Client: Which surface of the target does this nanobody cover?

Consultant: It covers a patch of strands and loops on bacterial ribosome-binding factor A, with helices at the edges. The structures are computed, and so is every verdict on whether a change helps binding, harms it or leaves it alone; nothing here is measured.

Client: The target sequence is: MESIRQRKIADQIKKLVSLIVDQKIKDPNKGFITVTHVKMSGDLRIASIYFSVLGDKEQAQKSLQVLNRAKNFIRSEMAPHLKLRFIPELRFFIDDTLEYANHIEQLLAKIKKQENEK

The starting nanobody is: QVQLVESGGGLVQAGGSLRLSCAASGSTSGIDVMGWYRQAPGKQRELVAAINISGFTYYGDFVKGRFTISRGNAKNTVYLQMNSLSVEDTAVYYCAANVYDPTGRLLNYWGQGTQVTVSS

Here is the predicted structure of the unmutated complex.
Amino acid sequence: MESIRQRKIADQIKKLVSLIVDQKIKDPNKGFITVTHVKMSGDLRIASIYFSVLGDKEQAQKSLQVLNRAKNFIRSEMAPHLKLRFIPELRFFIDDTLEYANHIEQLLAKIKKQENEK
Amino acid sequence: QVQLVESGGGLVQAGGSLRLSCAASGSTSGIDVMGWYRQAPGKQRELVAAINISGFTYYGDFVKGRFTISRGNAKNTVYLQMNSLSVEDTAVYYCAANVYDPTGRLLNYWGQGTQVTVSS
């Protein structure tokens, strides 16, 4: 599943992205962003970065747009601090654990319904 | 559940100062981030300042060093010291908080707002 190396690099990226977003991104729509967790792909080429914001869903969407516009800048600021042959692609996601839990419950309900129909 | 109550708003002359307070009550042990938004008539709501439990602070670019956010000793209260106020600072100021629930979800709460009016 997830290797020790994947987790170690995810922790590094979480720290680096948090610092870079807080200290070096100057956009009035940024808001107050909290990086909640990072997941690495198995080949270490993609970093999935989950975040929350202070405020409502409208602010979360504005913050997502800011992060997406700043992807290349964030990658450039990370690069000297990562000991990798290539710097991973960044993908940003709003961390909505309530929405994720509801989605899992809906999937489980589908499975139970299919079992009863057999 | 967390309730946020703002105080300290009012009428002040340009160049003057105000200190806003926001007190949290209820299930306050999970409070992580507290901060202030503002909304003027016909404008979008904008983040003024925020502070997390570790003391890291954020200020909107328009603040330009005029405002200072701080946390009270009990950490359930946040203050916004506003100096050198101008007419453009006239708005409703809302307290907001991010609070962890027991399952680890980060939930947001809002106060009802306090009016700040700066006269020329």

Where do they meet?

Consultant: I number each chain sequentially, without an antibody scheme. The target's Phe32 lies against binder residues from CDR1, CDR2 and the framework, while its Leu54 and Gly55 mainly meet the framework and CDR3.

Client: The first step makes two replacements in the binder, Val33→Leu in CDR1 and Arg105→Asn in CDR3. What happens?

Consultant: Computed binding goes down sharply. Val33 sits against the target's Phe32 and Leu54, and Arg105 against its Thr97 and Leu98. The variant has no reliable placement, so neither replacement can be singled out. The start remains the running best.

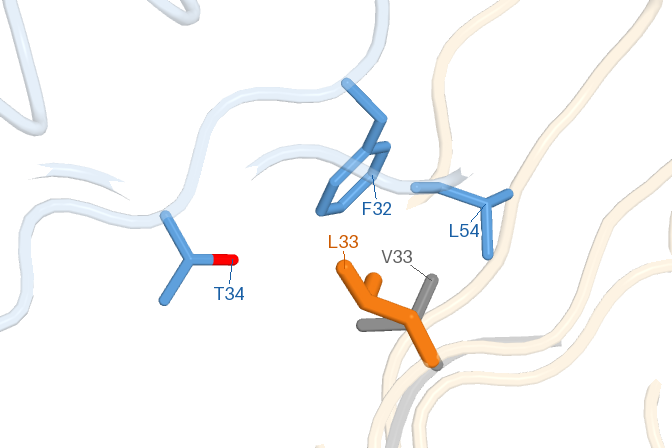
Val33→Leu is shown with the old side chain in gray, the new one in orange and the target's Phe32, Thr34 and Leu54 in blue. Dashes in these pictures mark polar contacts in a single prediction; some don't hold up in repeat predictions, and the text doesn't count them.

Client: What about Tyr58→Phe in CDR2 with Ala97→Val in CDR3?

Consultant: The predicted effect is positive, and both enter the running best. Without its hydroxyl, ring 58 still meets the target's Phe32 and also reaches its Lys30. Residue 97 only grazes the target's Leu54 either way. The binder's Asn108 gains a hydrogen bond to the target's Val53 backbone. The credit belongs to the pair.

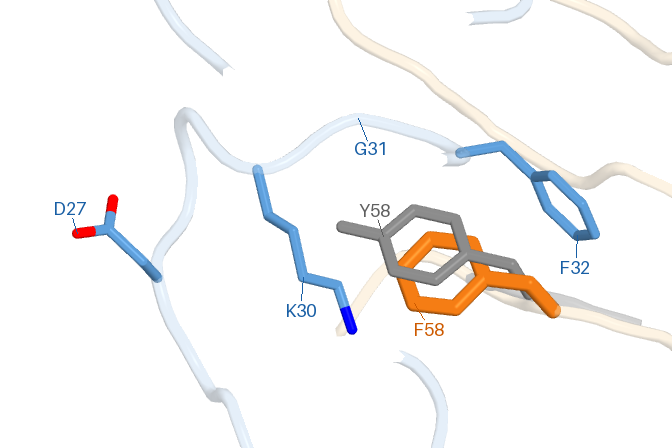
Tyr58→Phe is shown beside the target's Lys30, Gly31 and Phe32.

Client: And Val33→Ala with Asn108→Arg in CDR3?

Consultant: That variant is far less likely to bind, by the model. Alanine offers less surface to the target's Phe32 and Leu54, and arginine replaces an amide that bonds to the target backbone at Val53 and Gly55. Either could matter, but no trustworthy complex emerges to show new contacts.

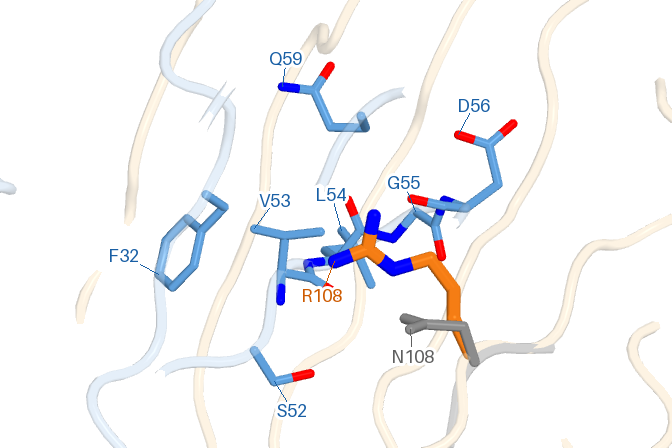
Asn108→Arg is shown near the target's Val53, Leu54 and Gly55.

Client: How does Ala50→Met in CDR2 fare alone?

Consultant: Its predicted effect is strongly negative. Alanine's methyl group rests on the target's Phe32. The variant's placement is uncertain, but I infer that there is little room for a long side chain.

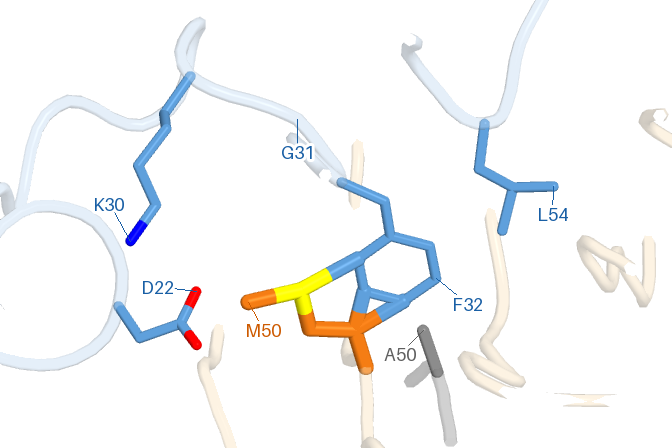
Ala50→Met is shown with the target's Gly31, Phe32 and Leu54.

Client: The next step pairs Leu106→Gln and Asn108→Leu, both in CDR3.

Consultant: Computed binding goes far down. Leu106 lies on the target's Thr34 and Ser52, and glutamine makes that position polar. Leucine at 108 has no side-chain group for hydrogen bonding to the target backbone. Both are plausible costs, though the model gives no dependable arrangement to inspect.

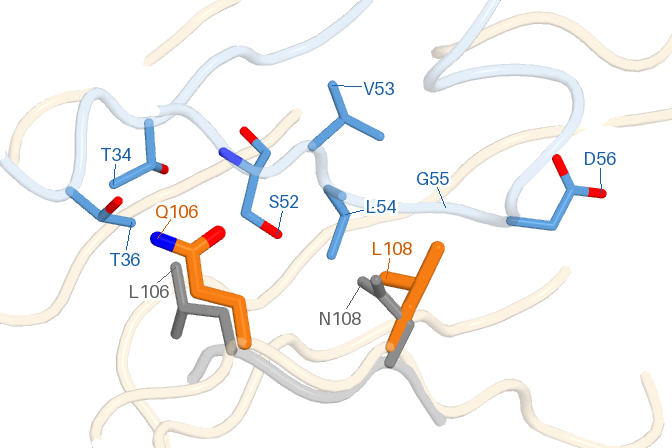
Leu106→Gln and Asn108→Leu are shown with the target's Thr34, Ser52, Val53 and Gly55.

Client: What does Ala96→Lys do, at the base of CDR3?

Consultant: It makes the nanobody much less likely to bind, by the model. Ala96 nestles against the target's Leu54. A long, charged side chain probably suits that hydrophobic neighbour poorly, although where the lysine would lie is unresolved.

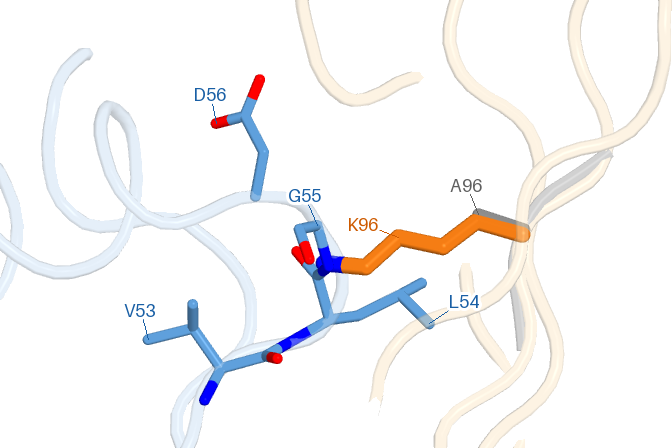
Ala96→Lys is shown near the target's Leu54 and Gly55.

Client: And Arg105→Glu?

Consultant: The predicted effect is large and negative. Arg105 has no consistent target contact in the running best, and the variant cannot be placed reliably, so contacts don't explain this. The charge reversal may matter at longer range.

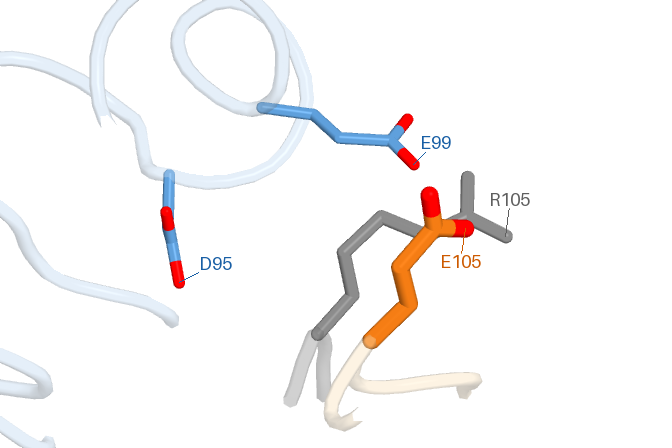
Arg105→Glu is shown with the target's Asp95 and Glu99.

Client: What comes of Val33→Tyr by itself?

Consultant: Computed binding goes down steeply. Valine fits against the target's Phe32 and Leu54, whereas the tyrosine variant finds no convincing position. The ring is probably too bulky for that space.

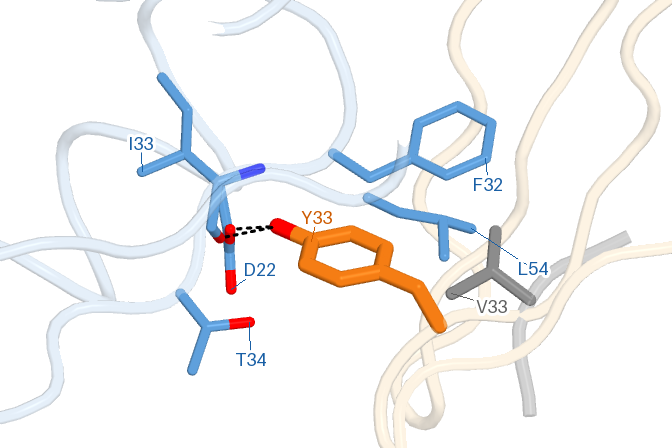
Val33→Tyr is shown beside the target's Phe32, Thr34 and Leu54.

Client: And Asn108→Arg by itself?

Consultant: The predicted effect is strongly negative, so this replacement needs no help from Val33→Ala to do harm. No clear complex forms in the model. The short amide seems to suit the target backbone at Val53 and Gly55 better than a long, charged group does.

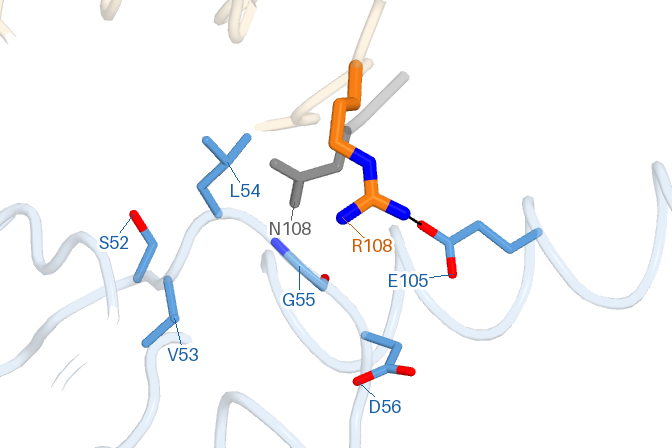
Asn108→Arg is shown with the target's Val53, Gly55 and Asp56.

Client: Next is Asn52→Arg in CDR2, with Val97→Ala.

Consultant: Computed binding goes up greatly, and this becomes the running best. Asn52 has no stable contact in the preceding design. Arginine forms a salt bridge with the target's Asp22, lies along its Phe32, and hydrogen bonds to its Ile33 backbone and to its Thr34. That suits a long side chain with a charged, hydrogen-donating tip.

Residue 97, alanine again, still just brushes the target's Leu54, and the bond to the target's Val53 backbone passes from binder Asn108 to Asn98. Arginine looks the likelier cause, but this step doesn't isolate it.

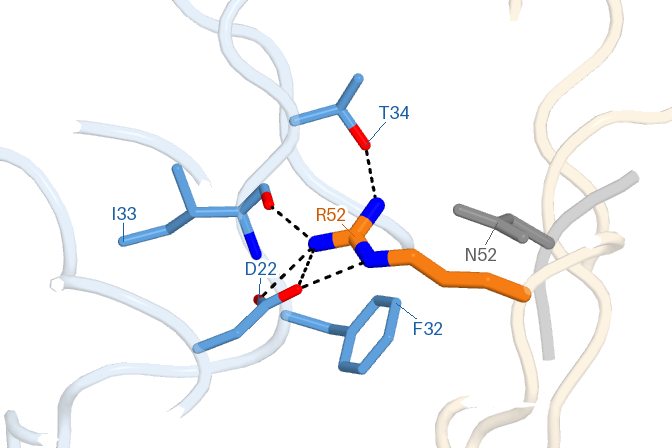
Asn52→Arg is shown with the target's Asp22, Phe32, Ile33 and Thr34.

Client: What about Val33→Met with Phe56→Met in CDR2?

Consultant: By the model, that pair is far less likely to bind. Met33 keeps valine's partners, while residue 56 stays on the target's Asp22 but leaves its Phe32 for Gln23. The binder's Arg52 also loses its contact with that ring, and its Gln44 and Asn98 lose hydrogen bonds. New contacts, including a bond from binder Asp32 to target Thr34, apparently don't compensate.

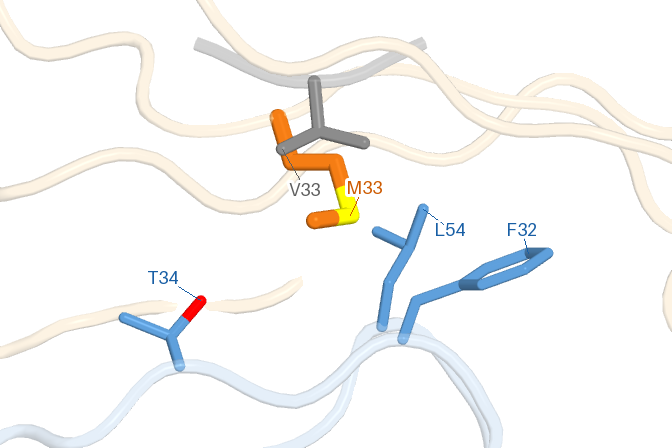
Val33→Met is shown beside the target's Phe32, Thr34 and Leu54.

Client: And Tyr100→Phe with Leu106→Ile, both in CDR3?

Consultant: Computed binding goes down a long way. Tyr100 only skims the target's Thr34, while Phe100 rests on its Thr36. Ile106 keeps leucine's contacts with both threonines and adds the target's Ser52. Contacts are gained, so they don't account for the decline.

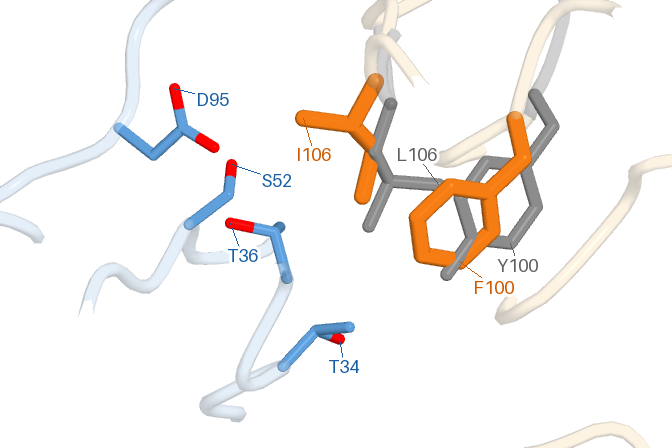
Leu106→Ile and Tyr100→Phe are shown with the target's Thr34, Thr36 and Ser52.

Client: How does Val33→Asn fare?

Consultant: The predicted effect is positive, and Asn33 joins the running best. It stays against the target's Phe32, gives up its Leu54 and hydrogen bonds to its Thr34. The binder's Leu106 loses touch with the target's Thr36. I infer that a compact amide fits the space while pairing with the nearby threonine hydroxyl, which valine cannot do.

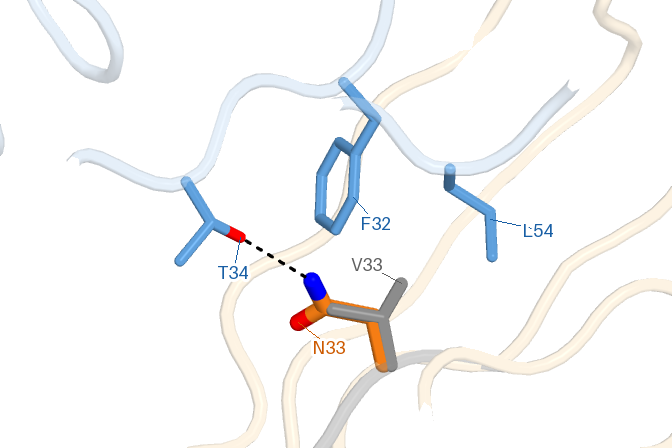
Val33→Asn is shown beside the target's Phe32, Thr34 and Leu54.

Client: The next step combines Met34→Phe in CDR1 with Ala50→Arg.

Consultant: The variant is much less likely to bind, by the model. Met34's faint contact with the target's Leu54 disappears. Arg50 still meets the target's Phe32, but the nanobody shifts: its Asn33 and Tyr37 lose their hydrogen bonds, while its Tyr100 reaches the target's Lys14 and Val35. Crowding at 50 would fit the methionine result too, though Phe34 may contribute.

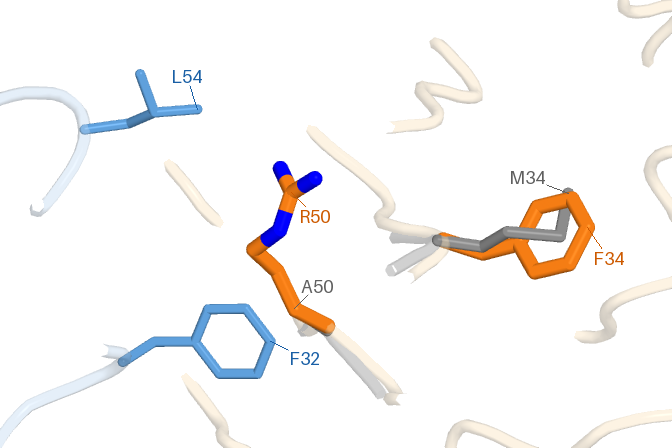
Ala50→Arg and Met34→Phe are shown with the target's Phe32 and Leu54.

Client: What about Asn33→Val with Leu106→Phe?

Consultant: The predicted effect is heavily negative. Valine regains the target's Leu54 but loses the bond to its Thr34. Phe106 spreads from that threonine onto the target's Thr36 and Ser52, and the hydrogen bonds of binder Asn98 and Asn108 rearrange. Undoing Asn33 probably costs something; the ring's share is unknown.

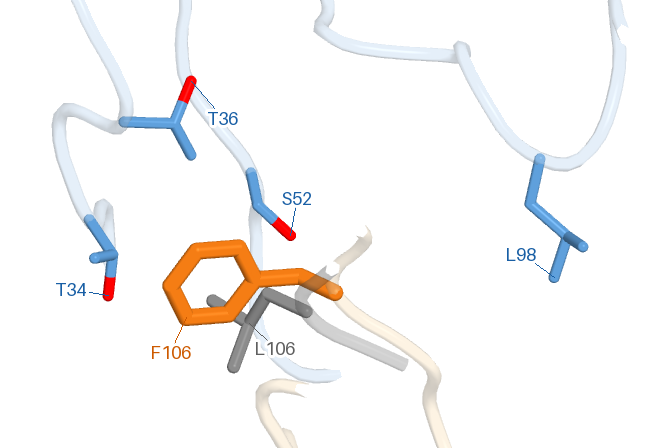
Leu106→Phe is shown near the target's Thr34, Thr36 and Ser52.

Client: And Arg52→Asn with Asn98→Gly in CDR3?

Consultant: Computed binding goes down sharply. Asn52 touches the target's Phe32 but makes none of arginine's polar contacts. Gly98 loses the bond to the target's Val53 backbone and most of the contact with its Leu54. Both losses could matter.

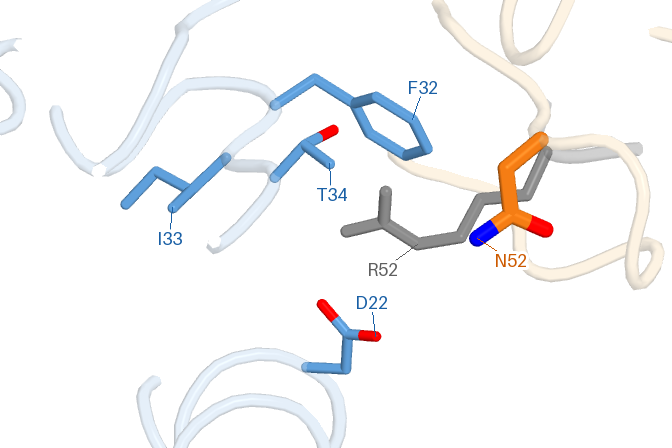
Arg52→Asn is shown with the target's Asp22, Phe32, Ile33 and Thr34.

Client: What happens with Arg52→Lys and, in CDR3, Leu107→Thr?

Consultant: That design is far less likely to bind, by the model. Lysine retains arginine's contacts except the bond to the target's Thr34, perhaps because a single amine spans fewer partners. Threonine loses Leu107's hydrophobic contact with the target's Leu98. The step cannot separate these costs.

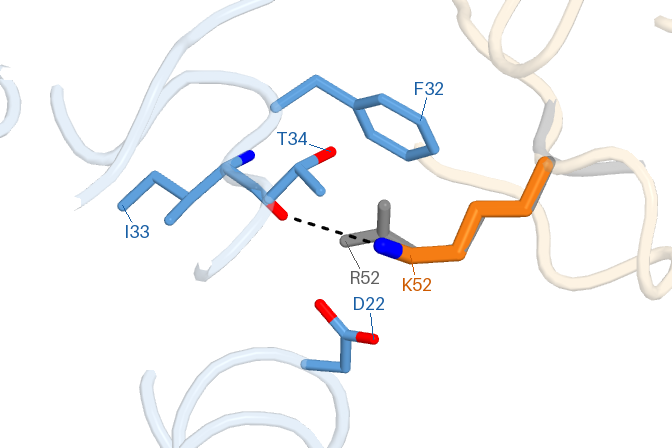
Arg52→Lys is shown with the target's Asp22, Phe32, Ile33 and Thr34.

Client: And Arg52→Ser with Phe56→Arg?

Consultant: The predicted effect is strongly negative. Ser52 keeps only the contact with the target's Phe32. Arg56 keeps phenylalanine's partners and takes over the salt bridge to the target's Asp22, but not the bonds to its Ile33 and Thr34. A nearby positive charge alone appears insufficient.

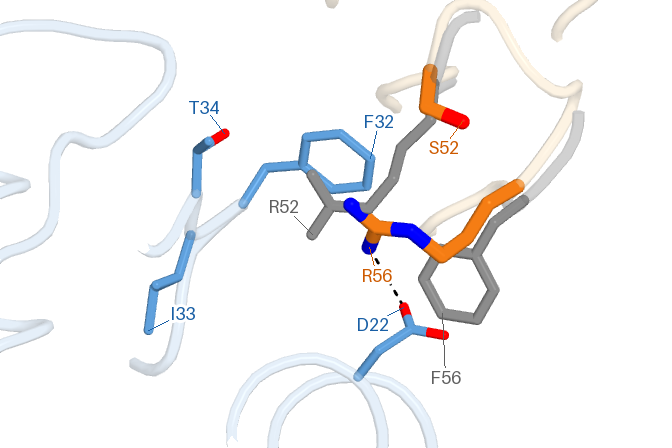
Arg52→Ser and Phe56→Arg are shown with the target's Asp22, Phe32, Ile33 and Thr34.

Client: Which design is best overall?

Consultant: The one carrying Val33→Asn, Asn52→Arg and Tyr58→Phe, with position 97 back at alanine. Its computed binding is far above the start's, and its interface is predicted with confidence.

Its sequence is: QVQLVESGGGLVQAGGSLRLSCAASGSTSGIDNMGWYRQAPGKQRELVAAIRISGFTFYGDFVKGRFTISRGNAKNTVYLQMNSLSVEDTAVYYCAANVYDPTGRLLNYWGQGTQVTVSS

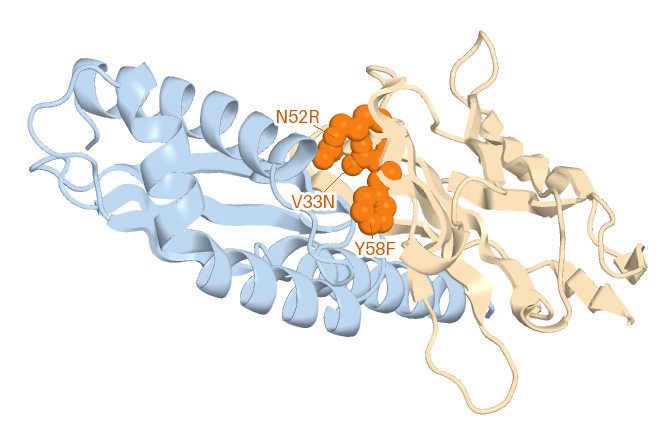
The whole final complex is shown with the target in pale blue, the binder in pale orange and the side chains that differ from the start as orange spheres.

Client: So what does this target want from a binder?

Consultant: The predictions favor surrounding the target's Phe32 while pairing with the polar groups beside it. On the binder, that means arginine at 52 to reach the target's Asp22, Ile33 and Thr34, a compact asparagine at 33, a small alanine at 50, and aromatic rings at 56 and 58.

Along the target's Val53 to Gly55, they favor hydrogen bonds to the backbone from binder Tyr37, Asn98 and Asn108, with Ala96 and Trp110 fitting closely alongside. They also favor keeping the binder's leucines at 106 and 107, though that evidence, as for 52, 56 and 58, comes from paired replacements.

The clearest things to avoid, each predicted to be very costly alone, are tyrosine at 33, methionine at 50, lysine at 96, glutamate at 105 and arginine at 108.